# Mutating a nanobody against a Mur ligase domain

The target was the N-terminal domain sequence of a Mur ligase-related protein from a Chloroflexota bacterium.

Target sequence: MRLDELARGAGAVLEGDPEVEITGIAYDSRRVSPGDLFVAVHGLHVDGHHYVGDAVAKGAAAIALERRVEVPKGVAVLRMPSTRIGLAELSAEFYGPVR

Starting nanobody (VHH): EVQLAESGGGLVEPGGSLRLSCAASGRIFLIVLMGWGRQAPGKQRELVATIDLVGDAKYVDSVKGRFTISRDNAKNTVYLQMNSLKPEDTAVYYCNALARLRSGTTEDSWGQGTQVTVSS

Co-folded model of the target and the binder:
């Protein structure tokens, strides 16, 4: 699925290449696969915003954030007020039936 | 609106077990994450376990190895098996669901809670 389609469906602000292909959604940097959109959420143990570099190193094609953090150059970013709410919205767009 | 119904709380001796259940209802399109939080007297509510739509579970360290979260997606129901219970597990346990509704609205919803008391 194209990143711009996901961004539109979730009401996120897109920075970078809108044509990036997303093949999965991850919110745990240790479980990122190549082509994933990594969604930085505050988890049970750690804040995912601290692991953006790790996610990119594992092949994340784009990053979703709720606050400013350093992102490797050339990586597309979705910005949103809440990545926890955004995770639900992005997952609904990615896994939901075609409409 | 998402409605969450918890059950299975109660009084148990240290070392005992309880199984909590929570059924989600409403006009739900997709539940992305389900979980359990707890609130002890005088403390803030904290998430203790979550499980995502593909069955990946996460736990806080204080319950890891003792608590097991599971979900039945067909029934929109989450369970918490609590073993080797300790007095410090005493709290109101709240069900949590992060859901997209058929209306298009996204909700992060909490149930009314079920009391768990671990005491001699």
């Amino acid at each position: 699925m194209r990143l711009d389609e996901l961004a539109r469906g979730a009401g996120a602000v897109l920075e970078g290449d809108p044509e990036v292909e997303i093949t999965g959604i991850a919110y745990d940097s240790r479980r990122v696969s190549p082509g994933d959109l990594f969604v930085a959420v505050h988890g049970l143990h750690v804040d995912g915003h601290h692991y953006v570099g790790d996610a990119v190193a594992k092949g994340a094609a784009a990053i979703a954030l709720e606050r400013r953090v350093e992102v490797p150059k050339g990586v597309a970013v979705l910005r949103m007020p809440s990545t926890r709410i955004g995770l639900a919205e992005l997952s609904a767009e990615f896994y939901g039936p075609v409409r | 609106e998402v409605q969450l119904a918890e059950s299975g709380g109660g009084l148990v001796e240290p070392g005992g077990s309880l199984r909590l259940s929570c059924a989600a209802s409403g006009r739900i399109f997709l539940i992305v994450l389900m979980g359990w939080g707890r609130q002890a007297p005088g403390k803030q509510r904290e998430l203790v376990a979550t499980i995502d739509l593909v069955g990946d579970a996460k736990y806080v360290d204080s319950v890891k190895g003792r608590f097991t979260i599971s979900r039945d997606n067909a029934k929109n129901t989450v369970y918490l098996q609590m073993n080797s219970l300790k007095p410090e597990d005493t709290a109101v346990y709240y069900c949590n669901a992060l859901a997209r509704l058929r209306s298009g609205t996204t909700e992060d919803s909490w149930g009314q809670g079920t009391q768990v008391t671990v005491s001699s």

The site on the target combined a helical face, running from R84 to Y95, with loops carrying Y27, D28, R30, R31, L44, H45, G96 and P97. Numbering is sequential along each chain and follows no antibody scheme.

All structures and changes in binding described here were computed, and none was checked by experiment. Each candidate was made from, and compared with, the best design so far, called the template. Mutations always refer to the binder.

## Candidate 1: L33K+Y59F

In CDR1, L33 grazed target Y27 and R84, while Y59 in CDR2 made a backbone hydrogen bond to target H45. With L33K+Y59F, the predicted result was impaired binding. No reliable pose emerged. A lysine near R84 may have been repelled, but the two mutations could not be separated.

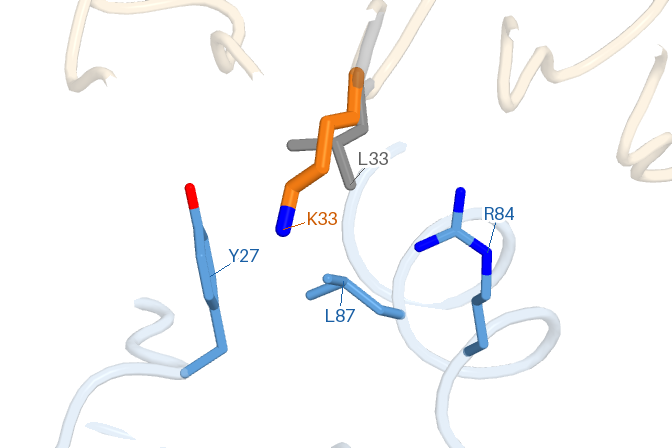
L33K laid onto the template's pose near target Y27, R84 and L87, with the old side chain gray, the new one orange and target residues blue. Here and below, any dashes link polar atoms that lie close in one sampled model; the description keeps to bonds found in a majority of the models.

## Candidate 2: F29L+T50K

F29 in CDR1 lay against target A92, G96 and P97, and T50 in CDR2 just reached target L44. Together, F29L+T50K made the nanobody bind worse in the prediction. Its placement was uncertain. Either losing a broad ring or putting a charge beside a leucine could have been responsible.

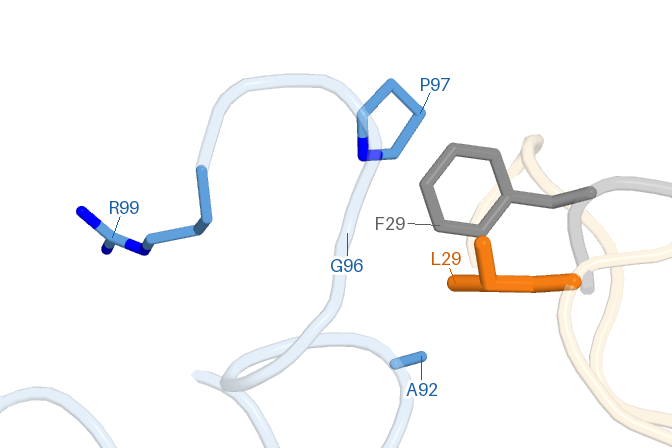
F29L with target A92, G96, P97 and R99.

## Candidate 3: D56E+D108E

D56 in CDR2 and D108 in CDR3 formed salt bridges with target R31 and R84, respectively. The D56E+D108E variant was predicted to bind worse. It had no dependable pose. Both charges were preserved, so the extra side-chain length may have been a poor fit at one or both positions.

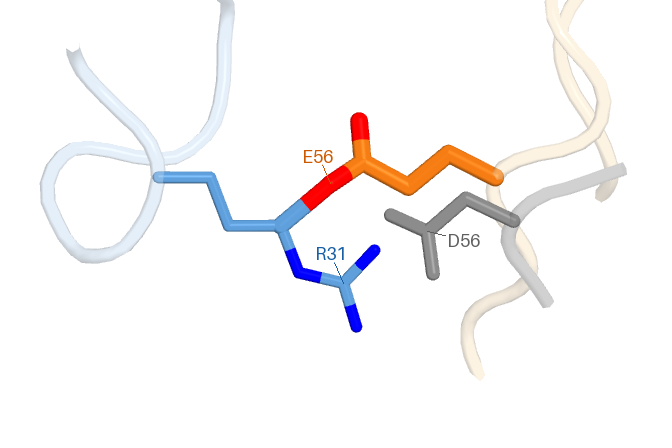
D56E with target R31.

## Candidate 4: V32A+T106V

V32 in CDR1 packed against target A88 and S91. T106 in CDR3 touched target I85 and E89, hydrogen bonding to the latter. The computed consequence of V32A+T106V was weaker binding, with no trustworthy pose. Valine resembles threonine in shape but lacks its hydroxyl, while alanine offers less packing surface than valine. This pair alone could not show which mattered.

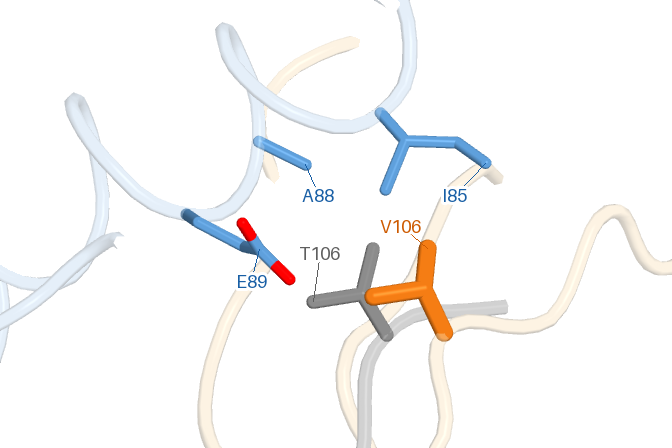
T106V with target I85, A88 and E89.

## Candidate 5: L33D

L33, at the fringe of target Y27 and R84, was now changed alone. L33D made the modelled binding worse, and the complex could not be placed with confidence. A nearby arginine evidently did not guarantee a welcome for an acid, perhaps because the position was partly buried.

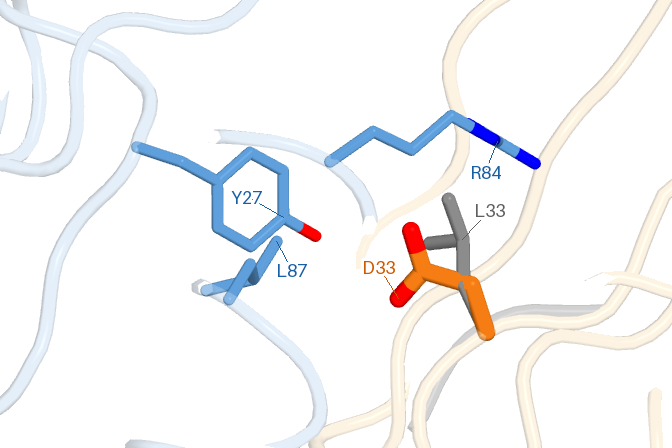
L33D laid onto the template's pose near target Y27, R84 and L87.

## Candidate 6: L33I

The same leucine, lightly touching target Y27 and R84, became its isomer. The L33I variant was predicted to bind about as well, and the template was kept. Although the pose was uncertain, the series suggested that position 33 tolerated a hydrophobic side chain more readily than a charge.

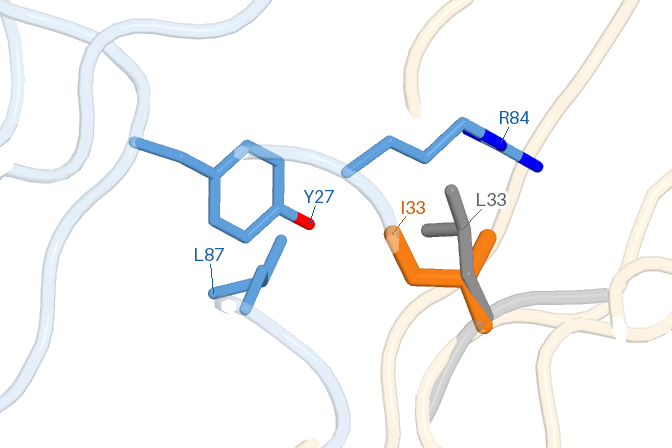
L33I with target Y27, R84 and L87.

## Candidate 7: D52N

D52 in CDR2 rested on target Y27 and hydrogen bonded to it. Changing it to asparagine was predicted to impair binding. No firm pose was available to explain this, though an amide is generally a weaker hydrogen-bond acceptor than a carboxylate.

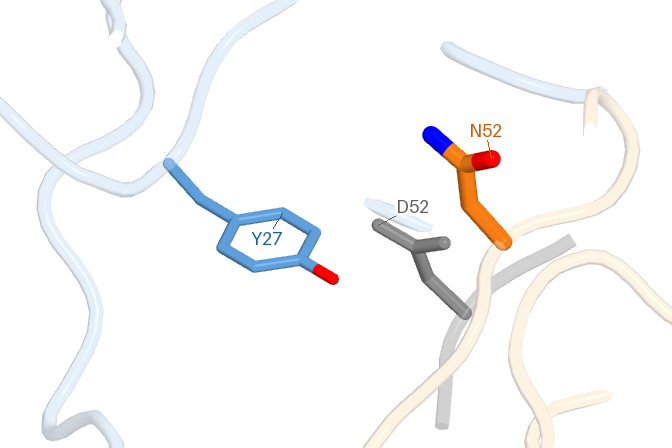
D52N with target Y27.

## Candidate 8: D56Y+R100K

D56 was paired with target R31, and R100 in CDR3 packed on target A92. D56Y+R100K made the nanobody bind better in the prediction, and both mutations entered the template.

Y56 gave up the salt bridge but still lay against R31 and hydrogen bonded to target D28, on which binder K58 stopped packing. K100 kept the A92 contact and added a salt bridge to target E89. Either new polar interaction could have supplied the gain.

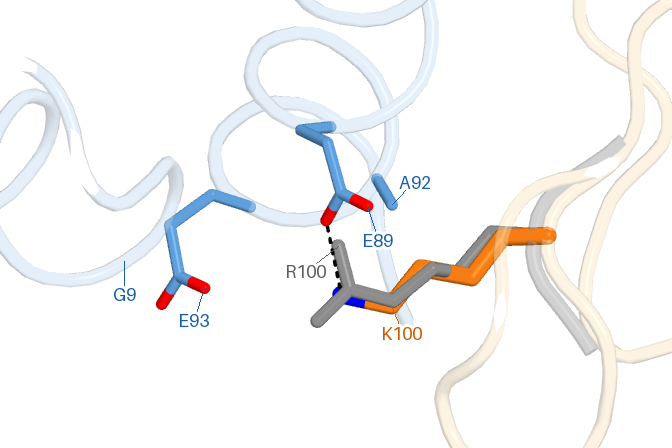
R100K with target G9, E89, A92 and E93.

## Candidate 9: V32Y

V32 faced A88 and S91 on the target helix. The V32Y variant was predicted to bind far worse and had no credible pose. The helix probably lay too close to leave room for an aromatic ring.

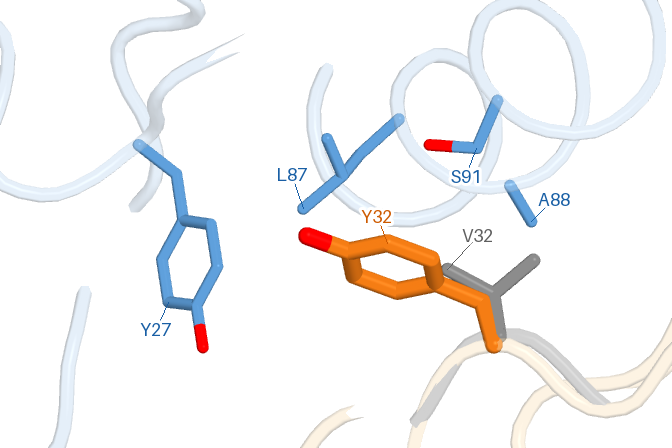
V32Y with target Y27, L87, A88 and S91.

## Candidate 10: K58M

K58 in CDR2 formed a salt bridge with target D28 but also sat near the positive charge of target R30. After K58M, computed binding was enhanced, and this candidate became the template.

M58 packed against D28. Methionine has a similar reach to lysine without the charge, so relief from R30's repulsion, together with the packing, plausibly outweighed the lost salt bridge.

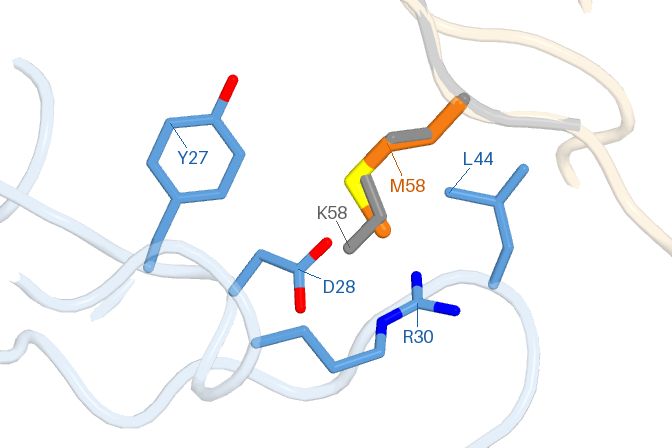
K58M with target Y27, D28, R30 and L44.

## Candidate 11: L53V+L98V

L53 in CDR2 leaned on target Y95, and L98 in CDR3 on target R84 and A88. L53V+L98V made predicted binding far worse.

V53 had no persistent target contact, and V98 reached only R84. Binder F29 also stopped packing on target G96, as did binder Y56 on target D28. The valines seemed too short to span the gaps, though the blame could not be divided.

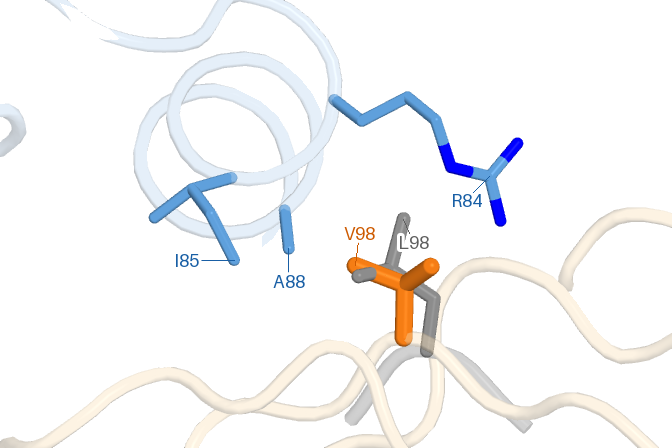
L98V with target R84, I85 and A88.

## Candidate 12: V32L+R102D

V32 touched target A88 and S91, whereas R102 in CDR3 had no lasting contact with the target. The V32L+R102D variant was predicted to bind far worse.

L32 additionally reached target L87, and D102 formed a salt bridge with target R99. Packing on target E89 shifted from binder K100 to T106. The added contacts did not explain the loss. Crowding at position 32 would agree with V32Y, but R102D could also have contributed.

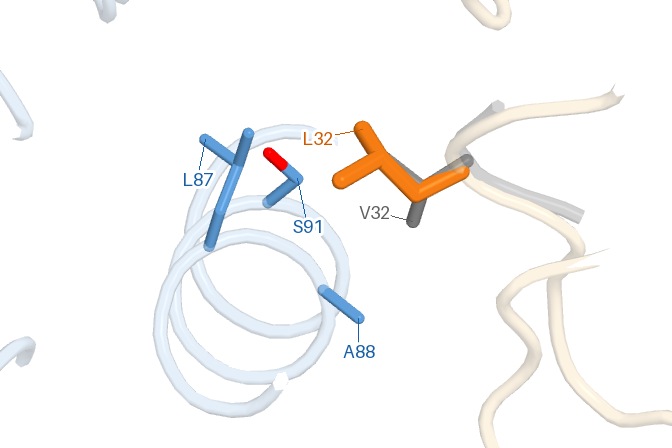
V32L with target L87, A88 and S91.

## Candidate 13: Y56R+L101P

Y56 lay on target D28 and R31 and hydrogen bonded to D28, while L101 in CDR3 made no steady target contact. The expected effect of Y56R+L101P was weaker binding.

R56 instead hydrogen bonded to the backbone of target I25, and P101 stayed off the target. Some contacts formed elsewhere, including a backbone hydrogen bond from binder A57 to target R31, but binder K100 stopped packing on target E89. Arginine may have been unwelcome near target R30 and R31, or proline may have distorted CDR3.

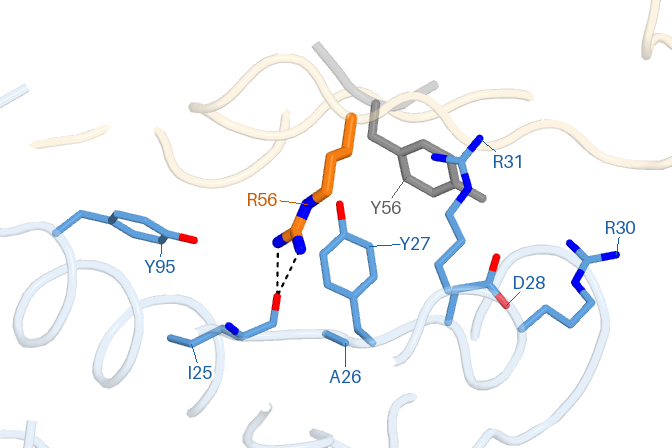
Y56R with target I25, A26, Y27, D28, R30, R31 and Y95.

## Candidate 14: D108K

D108 packed against target R84 and formed a salt bridge with it. D108K made the nanobody bind far worse in the prediction, leaving no reliable pose. The charge reversal most likely turned an attraction into a repulsion.

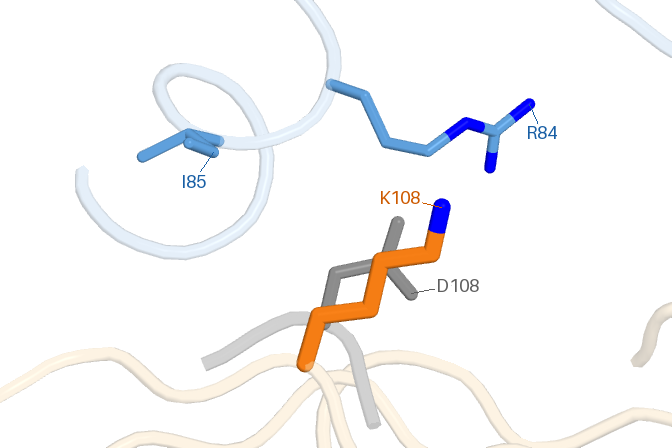
D108K with target R84 and I85.

## Candidate 15: V32A

V32, still against target A88 and S91, was shortened with no accompanying mutation. The V32A variant was predicted to bind better and became the template.

A32 touched only A88, but binder L30 now reached target S91 and binder V54 reached target Y95. Binder K64 also came close to the like charge of target R30. A smaller residue may have let the neighbouring loops settle against the helix, consistent with the losses seen with tyrosine and leucine. This also cast suspicion on T106V in candidate 4, although that template differed.

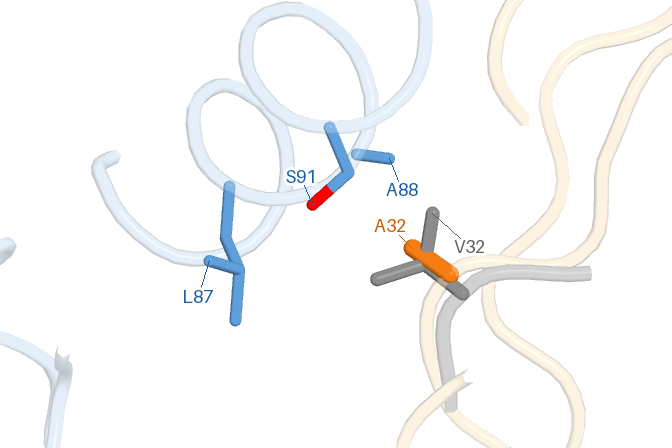
V32A with target L87, A88 and S91.

## Candidate 16: L53I+V54P

L53 and V54 in CDR2 both rested on target Y95. L53I+V54P had no net effect on computed binding and was not carried forward.

Both replacements still packed on Y95, and the hydrogen bond to target Y27 passed from binder D52 to T50. The ring apparently accepted different nonpolar partners, provided they reached it.

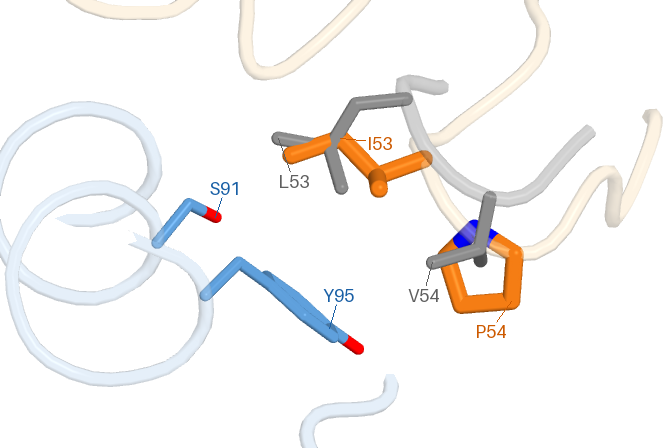
L53I+V54P with target S91 and Y95.

## Candidate 17: F29Y

F29 covered target A92, G96 and P97. F29Y left predicted binding about the same, so the template stood.

Y29 covered the same residues, and binder K64 was no longer close to target R30. The ring seemed to do the work, with little contribution from the hydroxyl.

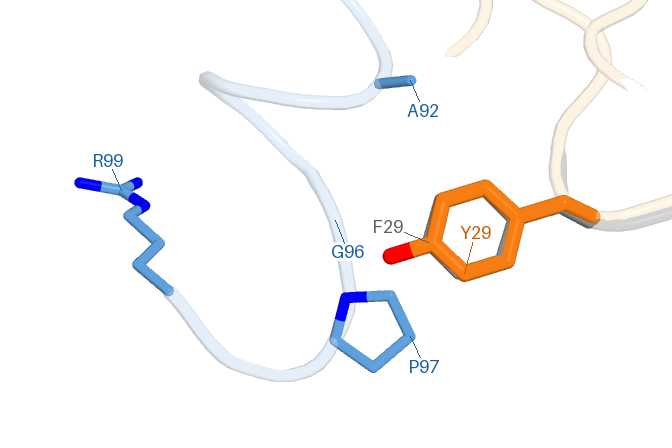
F29Y with target A92, G96, P97 and R99.

## Candidate 18: L30Y

L30 in CDR1 nestled against target S91, A92 and Y95. The L30Y variant was predicted to bind far worse.

Y30 hydrogen bonded to the target backbone at A88, S91 and A92. However, Y95 lost its packing with binder positions 30, 53 and 54, and binder F29 left target G96. The larger ring probably pushed its neighbours away, at a cost the hydrogen bonds did not repay.

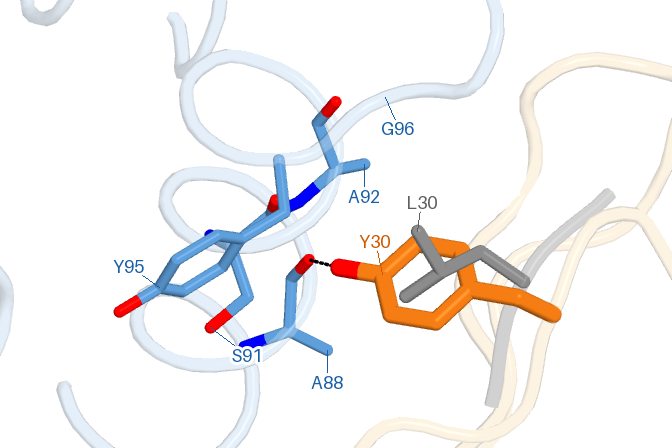
L30Y with target A88, S91, A92, Y95 and G96.

## Candidate 19: F29Y+Y56S

F29 lay over target A92, G96 and P97, while Y56 packed on target D28 and R31 and hydrogen bonded to D28. With F29Y+Y56S, predicted binding was enhanced, and both mutations were kept.

Y29 preserved the ring's contacts, and S56 made a backbone hydrogen bond to target Y27. Binder T50 gained hydrogen bonds to Y27 as D52 lost its own, and framework E46 bonded to target H45. Binder D108 stopped packing on target R84 but retained the salt bridge. Since F29Y alone had changed little on this template, Y56S was the likelier cause, perhaps by letting CDR2 reseat on the target loop.

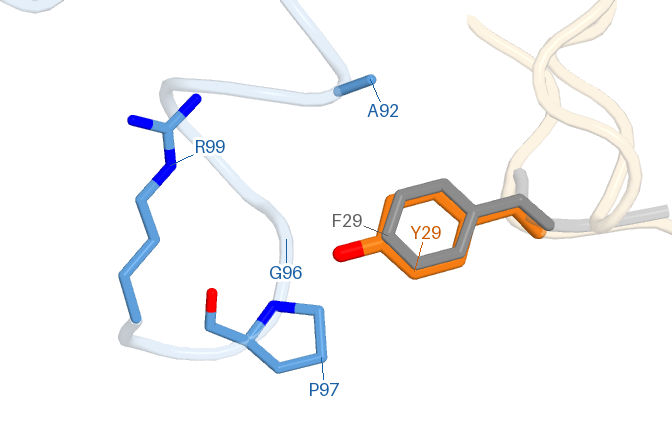
F29Y with target A92, G96, P97 and R99.

## The final design and what the target wants

Candidate 19 was the best overall, differing from the start by F29Y+V32A+D56S+K58M+R100K. It was predicted to bind far better than the starting nanobody, with a confidently modelled interface.

Final sequence: EVQLAESGGGLVEPGGSLRLSCAASGRIYLIALMGWGRQAPGKQRELVATIDLVGSAMYVDSVKGRFTISRDNAKNTVYLQMNSLKPEDTAVYYCNALAKLRSGTTEDSWGQGTQVTVSS

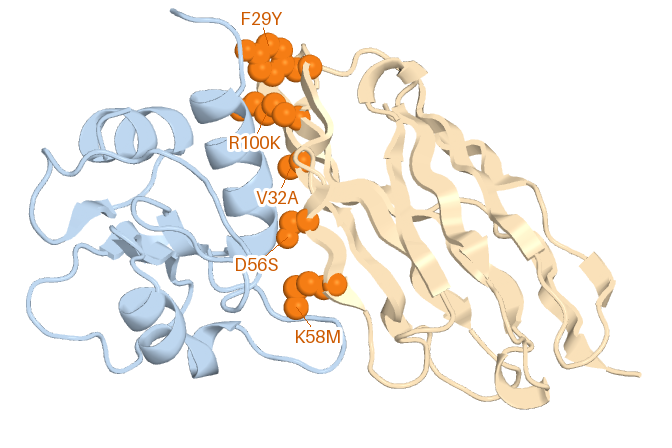
The final complex, with the target pale blue, the binder pale orange and side chains that differ from the start as orange spheres.

Along the target helix, the predictions favor a close nonpolar fit. That means a small residue at binder position 32 facing A88, leucine at 30, and an aromatic ring at 29 over A92, G96 and P97. Binder positions 53 and 54 appear to need nonpolar groups that reach target Y95, while leucine at 98 spans target R84 and A88.

The helix's charged residues are best met, in these models, by complementary partners: binder D108 for target R84, and binder K100 and the T106 hydroxyl for target E89. The evidence for the latter two came from paired mutations and is less firm.

At the target loops, the predictions favor serine at binder position 56 and uncharged methionine at 58. Binder T50, D52 and a hydrophobic residue at 33 surround target Y27, while framework E46, L47 and V60 meet target L44 and H45.

The predictions argue against bulk at binder positions 30 and 32, charge at 33, asparagine at 52, shortening 53 and 98 together, and positive charge facing target R84 or, more tentatively, R30. A new hydrogen bond or salt bridge is best judged by what happens to the packing around it.